How do you grip a protein surface where carboxylates sit right beside greasy side chains? Burying an acid costs it its water, so a binder has to offer polar partners while still covering the hydrocarbon next door. That was the problem posed by a patch of helices and loops on the 2,3-bisphosphoglycerate-dependent phosphoglycerate mutase of Aerococcus.

Here is the target: MLILLRHGQSSSNLNNLFTGWYDAKLTQEGKDQAYAAGRRLKAAGIHLDTVHTSLLSRAIQTTNIVLEAMDQLYLPLEKSWRLNGRHYGALEGMNKDLARKKFGPDQVHAWRRSYDVRPPEATDNELSDRYPFLDSTSLPQSESLKDTQARLLPYLEDRVIPQIKQGENVLIVSHGNLLRALTLVIEDLDPSQASQIEIANALPIVYHFDQELQIKSKEILNG

And here is the starting binder, a nanobody: EVQLVESGGGVVQPGGSLRLSCAASGFTFDTRRMYWYRQAAGIERELIASIYYGGLAIYVDSVKGRFTISRDNSENTMYLQMNSLRAEDTGLYYCARRNRSVVSTRGAFAYWGQGTLVTVSS

A model of the two together, with the target as the first chain:
């Protein structure tokens, strides 16, 4: 079983900002959403075996709240930069309405929803304490969804898929664009379908697999 | 245009070996899970193996230990090494890429090659 969960509402979501790798925190509503998501998973009879999240605080906060609501805080939590949200380059921190006014709604739509269109590059790209294992040439200055997918795939294949194959119940808590990239891959969708994938805050998506790891069912736990 | 071209089929004795190839074009090969199917006469196509992006392989029980799937992402090519062949392995072998609709999770269609015939006869 694989469960996908987008983090709860963050301050950047509330203020309609491009977030990316900016380390926005959960709002109180975001925390309440995360708790409700954990309660829905528990009420569905789900008992987790392994948990993965990004290196960004909003995803880590969501994960800890979900595990607490499920009475499974004891589970090992694997954190990886490969599960970070898409890097929005120079758009990070910009208000989305102002961006539409400045660049036009079609250009903003292309940056947000297209598979292979990169936002403008960031002008300052510093190493943070969060990424001591990456050098300055490996840190993204901007990502398309394709770029995000490319760094996701090794983690999915090396860590996640083997766990599913062993029959584990795996949770991934991540970001809207990352989960869109993951959905394209897991569901065998064409990249042209990327713009049609909607990932809501804190709504669990549950996949069941057959013995050949083909999807048997997909369920969204609305409550 | 998505194209998949199988090759390497032929006639072999029981216990023999064959290596199938699938040349792919018209899509980003190195991000796609790829599949081998086979079809015996009068039967629907059956999945026999699949391979993930970096080479992780999944097999059905009837071919485990006898067949090895592999890929070369630099050549956009997938392979199926078939050893210890049996009469029941006779059939038309297809490589495939699946495609699902975002609007519905029911059913997927696949892009198929023309197939390559494998005959295992005594």
């Amino acid at each position: 079983m694989l469960i996908l969960l987008r983090h709860g509402q963050s301050s950047s979501n509330l203020n309609n900002l491009f977030t990316g790798w900016y380390d926005a925190k959960l709002t109180q509503e975001g925390k309440d959403q995360a708790y409700a998501a954990g309660r829905r998973l528990k009420a569905a009879g789900i008992h987790l075996d392994t948990v993965h999240t990004s290196l960004l605080s909003r995803a880590i906060q969501t994960t800890n709240i979900v595990l607490e609501a499920m009475d499974q805080l004891y589970l090992p939590l694997e954190k990886s930069w490969r599960l970070n949200g898409r890097h929005y380059g120079a758009l990070e921190g910009m208000n989305k309405d102002l961006a539409r006014k400045k660049f036009g709604p079609d250009q903003v739509h292309a940056w947000r929803r297209s598979y292979d269109v990169r936002p403008p590059e960031a002008t300052d790209n510093e190493l943070s304490d969060r990424y001591p294992f990456l050098d300055s040439t490996s840190l993204p200055q901007s990502e398309s969804l394709k770029d995000t997918q490319a760094r996701l795939l090794p983690y999915l294949e090396d860590r996640v898929i083997p766990q599913i194959k062993q029959g584990e119940n795996v949770l991934i808590v991540s970001h809207g664009n990352l989960l869109r990239a993951l959905t394209l891959v897991i569901e065998d969708l064409d990249p042209s379908q990327a713009s049609q994938i909607e990932i809501a805050n804190a709504l669990p998506i549950v996949y069941h697999f057959d013995q050949e790891l083909q999807i048997k069912s997909k369920e969204i736990l609305n409550g | 245009e998505v194209q998949l071209v199988e090759s390497g089929g032929g006639v072999v004795q029981p216990g023999g070996s064959l290596r199938l190839s699938c040349a792919a074009s018209g899509f980003t090969f190195d991000t796609r899970r790829m599949y081998w199917y086979r079809q015996a006469a009068g039967i629907e196509r059956e999945l026999i193996a699949s391979i993930y992006y970096g080479g992780l392989a999944i097999y059905v029980d009837s071919v485990k230990g006898r067949f090895t799937i592999s890929r070369d992402n630099s050549e956009n090519t997938m392979y199926l090494q078939m050893n210890s062949l049996r009469a029941e392995d006779t059939g038309l072998y297809y490589c495939a890429r699946r495609n699902r609709s975002v609007v519905s999770t029911r059913g997927a269609f696949a892009y198929w090659g023309q197939g390559t015939l494998v005959t295992v006869s005594s």

Every effect on binding that I describe came from a computed assessment of modelled structures, with nothing measured in an experiment. Residues are numbered sequentially along each chain, without an antibody numbering scheme.

## Mutant 1: R98K

We began in CDR3 with R98K, which gave a predicted gain over the starting design. The binder's Arg98 had rested against target Asp188 and hydrogen-bonded to target Gln214, and lysine did the same with the same charge. Elsewhere, binder Ile58 lost its contact with target Leu213. These contacts did not explain the gain, but Lys98 was carried forward.

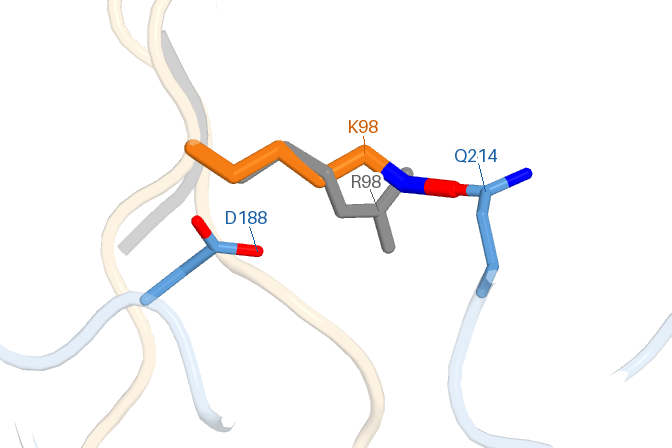
R98K beside target Asp188 and Gln214, with the old side chain in gray, the new one in orange and target residues in blue. Only one of the repeated predictions is pictured each time, with dashes for its possible hydrogen bonds; the discussion ignores those that don't recur across predictions.

## Mutant 2: G54R

Next came G54R in CDR2, and predicted binding was stronger than for the best design so far. Glycine had offered only a backbone hydrogen bond to target Glu157. Arginine kept that bond, laid its side chain along target Pro154 and Glu157, and formed a salt bridge with target Asp158. Binder Tyr35 also picked up a contact with target Gln214.

Arginine probably suited this spot because its long stem could cover the helix while its positive tip reached an acid. It joined Lys98 in the design.

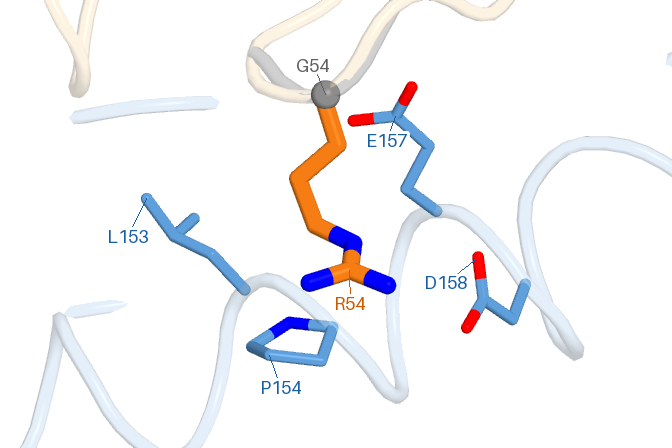
G54R with target Leu153, Pro154, Glu157 and Asp158.

## Mutant 3: N99Y

N99Y, in CDR3, scored about level with the best design so far. By this stage the asparagine only grazed target Asp188 and Asp190, and tyrosine grazed just Asp188. The larger ring apparently found nothing useful to cover, so the binder kept Asn99.

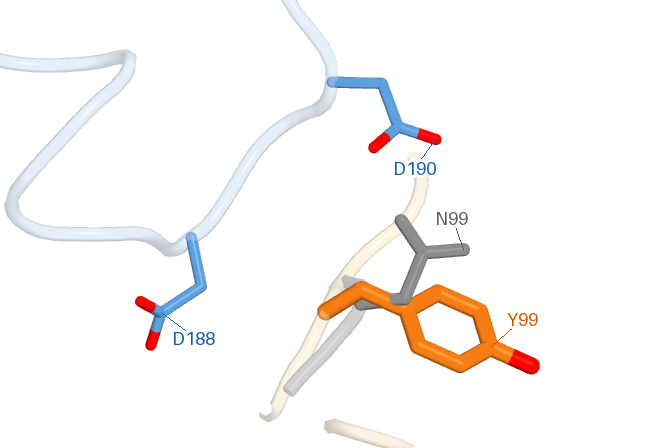
N99Y with target Asp188 and Asp190.

## Mutant 4: T31V

In CDR1, T31V left predicted binding essentially unchanged. Threonine had leaned on target Gln149 and Leu153, whereas valine, similar in shape but lacking the hydroxyl, kept only Leu153. That suggested the hydroxyl contributed little on balance. Thr31 stayed in the binder.

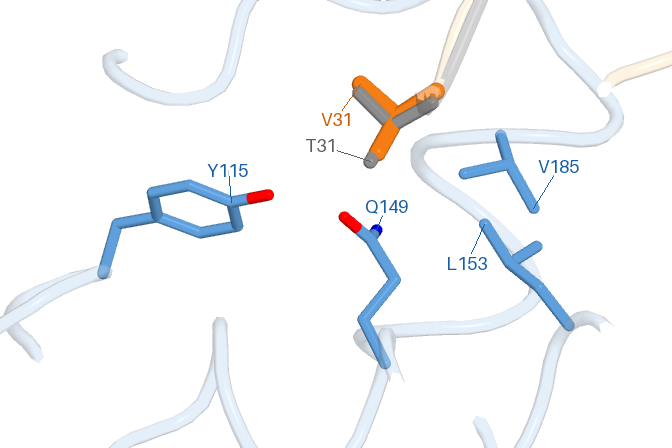
T31V among target Tyr115, Gln149, Leu153 and Val185.

## Mutant 5: Y52H

Back in CDR2, Y52H produced a large predicted loss. The tyrosine had lain against target Glu157 and Ile161. The mutant could not be placed reliably on the target, so there were no new contacts to interpret. Histidine is smaller and more polar, and it may have made a poor cover for the isoleucine. The mutation was dropped.

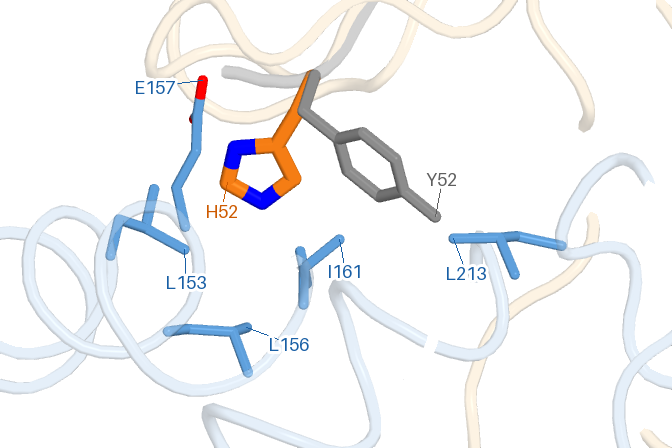
Y52H laid onto the earlier design's pose, with target Leu153, Leu156, Glu157, Ile161 and Leu213.

## Mutant 6: R54T

R54T scored far below the best design so far. The modelled binder took up a different pose, with threonine against target Ala150, and the arginine's contacts with target Pro154, Glu157 and Asp158 were gone.

Remember that glycine had held the original pose without any salt bridge, so lost charge was probably only part of the story. Threonine branches close to the backbone and may have fitted this loop badly. The binder kept Arg54.

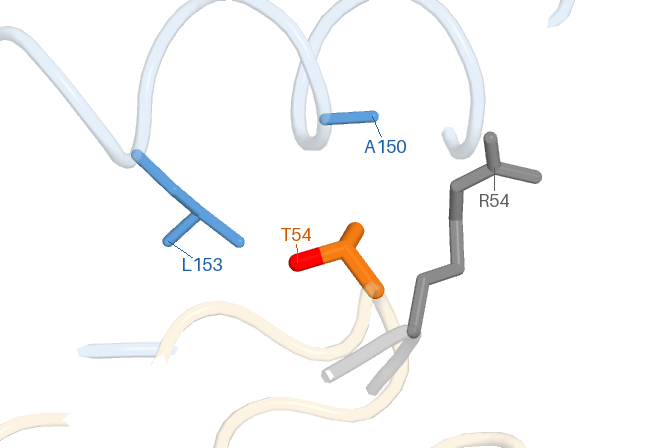
R54T with the old binder laid onto the new pose, near target Ala150 and Leu153.

## Mutant 7: Y52F/V103T

The pair Y52F/V103T, in CDR2 and CDR3, was computed to be favorable. Phenylalanine preserved the ring's contacts with target Glu157 and Ile161 and added target Leu213. Binder Val103 had lacked a steady partner, while threonine brushed target Gln193 and Gln196. Nearby, binder Ser101 gained a hydrogen bond to target Gln193.

A less polar ring might have suited the leucine, and a more polar loop might have suited the glutamines. Because the mutations arrived together, I cannot credit either alone. Both were carried forward, alongside Arg54 and Lys98.

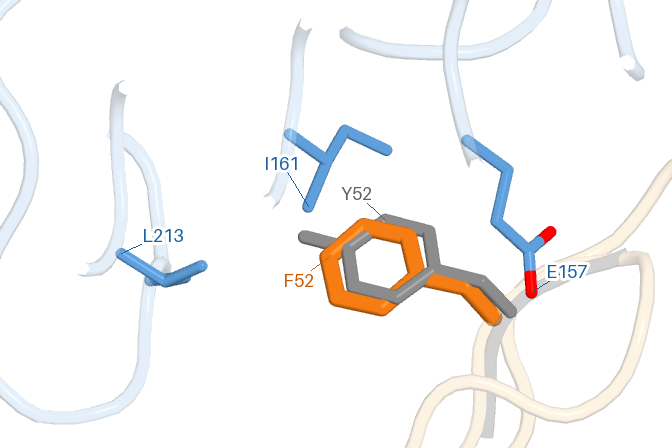
Y52F with target Glu157, Ile161 and Leu213.

## Mutant 8: R33V

R33V, in CDR1, was predicted to destabilize the complex. Arginine had hydrogen-bonded to the backbone of target Glu212 and Leu213 and pressed against that leucine. Valine made only glancing contact with target Asp188. Binder Arg32 gained packing against that same aspartate, while binder Ile58 lost target Lys165.

The likely cost was the backbone bonding, since valine's side chain has neither the reach nor the donors for it. Arg33 was retained.

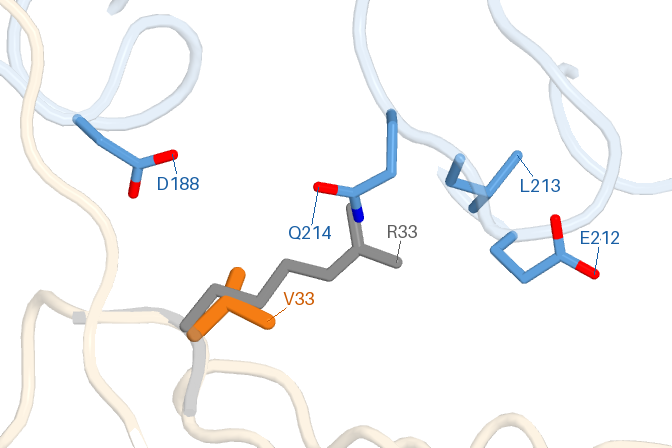
R33V with target Asp188, Glu212, Leu213 and Gln214.

## Mutant 9: F52N

With F52N, predicted binding was much weaker. Phenylalanine had spanned target Glu157, Ile161 and Leu213, and the asparagine mutant yielded no trustworthy pose. As with histidine, a smaller, polar side chain seemed a poor match for this largely hydrophobic patch. Phe52 stayed.

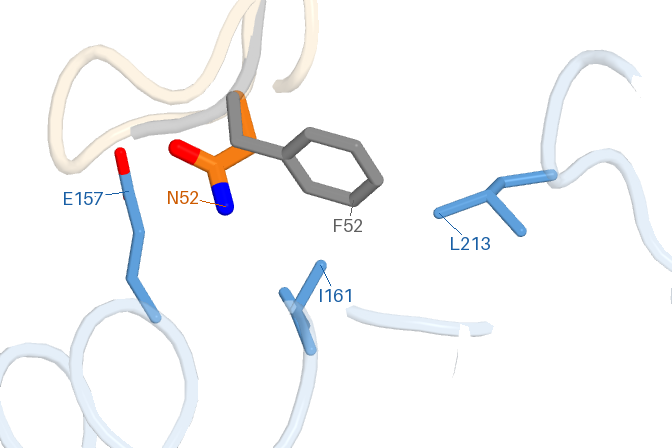
F52N superimposed on the earlier design's pose, with target Glu157, Ile161 and Leu213.

## Mutant 10: S50R

S50R, in CDR2, was computed to be strongly unfavorable. Serine had scarcely reached target Glu212. Arginine hydrogen-bonded to the backbone of target Glu212 and Leu213 and lay against the leucine, but those were already the partners of binder Arg33, which lost its bond to Glu212.

The changes spread along CDR1. Binder Arg32 gained salt bridges to target Asp188 and Asp190 but lost its bond to the backbone of target Leu189, and binder Thr31 traded target Leu153 for Tyr115. My reading is that two arginines competed for one site and disturbed the loop, at a cost the new salt bridges did not repay. The binder kept Ser50.

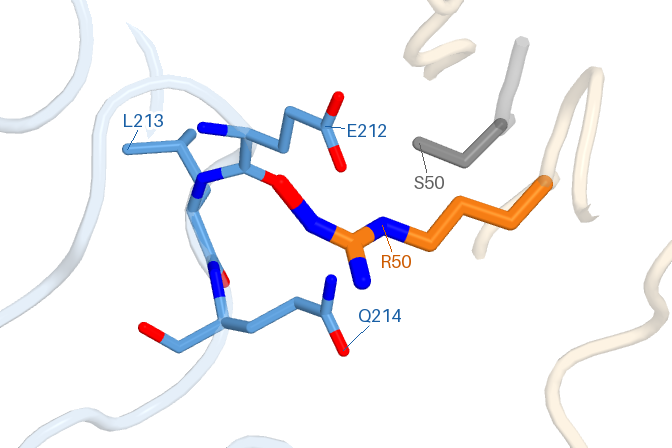
S50R with target Glu212, Leu213 and Gln214.

## Mutant 11: F52N/A57V

Two CDR2 mutations, F52N/A57V, together gave a large predicted loss. Binder Phe52 had covered its patch, and binder Ala57 had just skimmed target Lys165, but the mutant had no dependable placement. F52N had already done similar damage alone, so we learned only that valine did not rescue it. Neither mutation was kept.

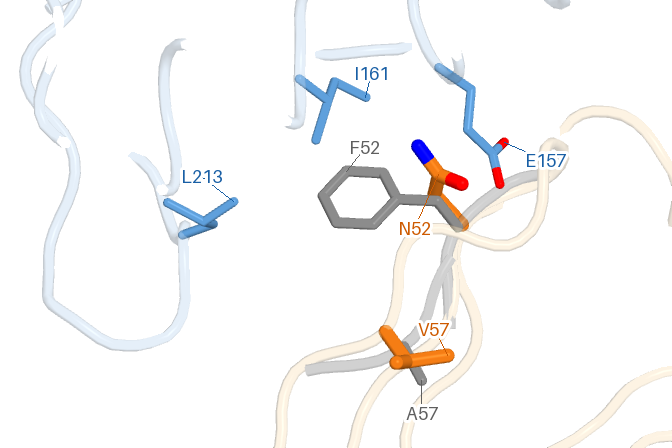
F52N/A57V laid onto the earlier design's pose, with target Glu157, Ile161 and Leu213.

## Mutant 12: R32Y/F52L

R32Y/F52L, spanning CDR1 and CDR2, scored below the best design so far. The arginine's hydrogen bonds to the backbone of target Asp188 and Leu189 gave way to faint tyrosine contacts with target Leu189, Asp190 and Pro191. Binder Leu52 still met target Glu157 and Ile161 but missed Leu213, and binder Ile58 lost target Lys165.

Leucine allowed a defined pose where histidine and asparagine had not, consistent with a preference for hydrophobic bulk. Either mutation could have caused the loss, and both were set aside.

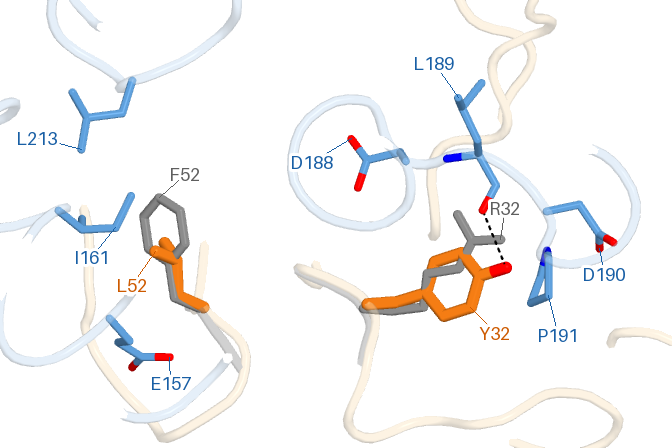
R32Y/F52L with target Glu157, Ile161, Asp188, Leu189, Asp190, Pro191 and Leu213.

## Mutant 13: T103E

T103E made no appreciable difference to predicted binding. The threonine's light contacts with target Gln193 and Gln196 disappeared, glutamate found no lasting partner, and binder Ser101 lost its hydrogen bond to target Gln193. Those interactions therefore seemed to carry little weight. Thr103 remained in the binder.

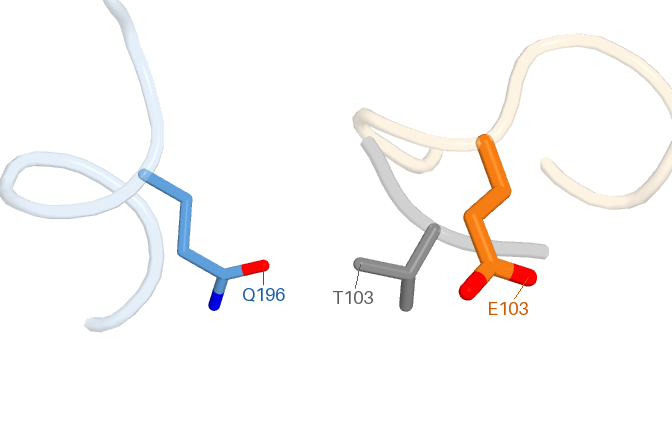
T103E with target Gln196.

## Mutant 14: R54D/K98R

R54D/K98R was predicted to destabilize the complex severely. No reliable pose emerged, so I could not follow the contacts of binder position 54 with the target helix, or of position 98 with target Asp188 and Gln214.

Arginine at 98 undid an earlier gain, although the starting design had tolerated it. Aspartate at 54 was the stronger suspect, since it would put a negative charge beside target Glu157 and Asp158, but it was never tested alone. Neither change was adopted.

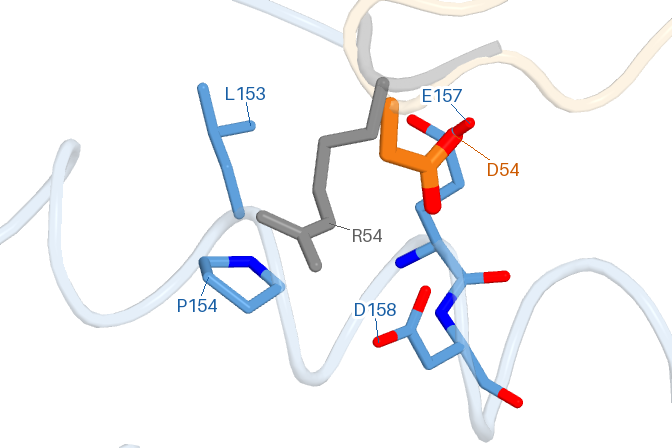
R54D laid onto the earlier design's pose, with target Leu153, Pro154, Glu157 and Asp158.

## What the predictions favored

The best design overall was mutant 7, carrying Y52F/G54R/R98K/V103T. It scored far above the start, and its interface was modelled with confidence.

Here is its sequence: EVQLVESGGGVVQPGGSLRLSCAASGFTFDTRRMYWYRQAAGIERELIASIFYRGLAIYVDSVKGRFTISRDNSENTMYLQMNSLRAEDTGLYYCARKNRSVTSTRGAFAYWGQGTLVTVSS

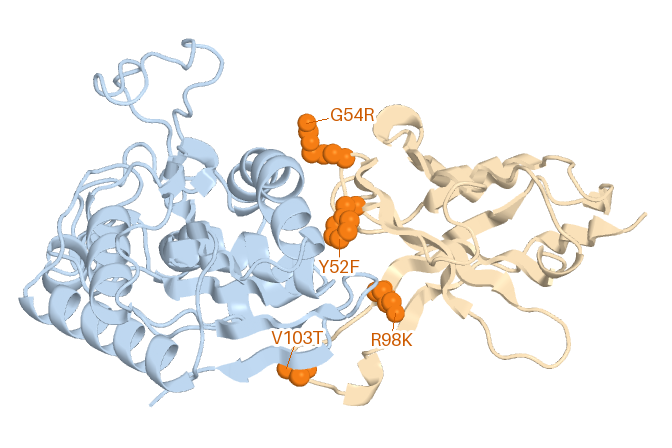
The whole final complex, with the target in pale blue, the binder in pale orange and the side chains that differ from the start as orange spheres.

So what did this target want? In the binder's CDR2, the predictions favored a large hydrophobic ring at position 52, with phenylalanine covering target Ile161 and Leu213, and arginine at 54 to reach target Asp158. Around them, the backbone of binder residues 53 to 56 hydrogen-bonded to target Glu157, while binder Tyr53, Leu56 and Ile58 supplied packing.

In CDR1, they favored long hydrogen-bond donors for the target's loop backbones, namely Arg33 and, less certainly, Arg32. In CDR3, lysine was preferred to arginine at 98, binder Arg100 paired its backbone with that of target Asp188, and binder Val102 covered target Leu189. Binder positions 31, 99 and 103 tolerated the substitutions tried.

The predictions argued against smaller polar residues at binder position 52, threonine or probably an acid at 54, a short nonpolar residue at 33, and arginine at 50. Even on this acidic surface, added positive charge was favored where it reached an unclaimed acid, and disfavored where it appeared to compete for a neighbor's partners.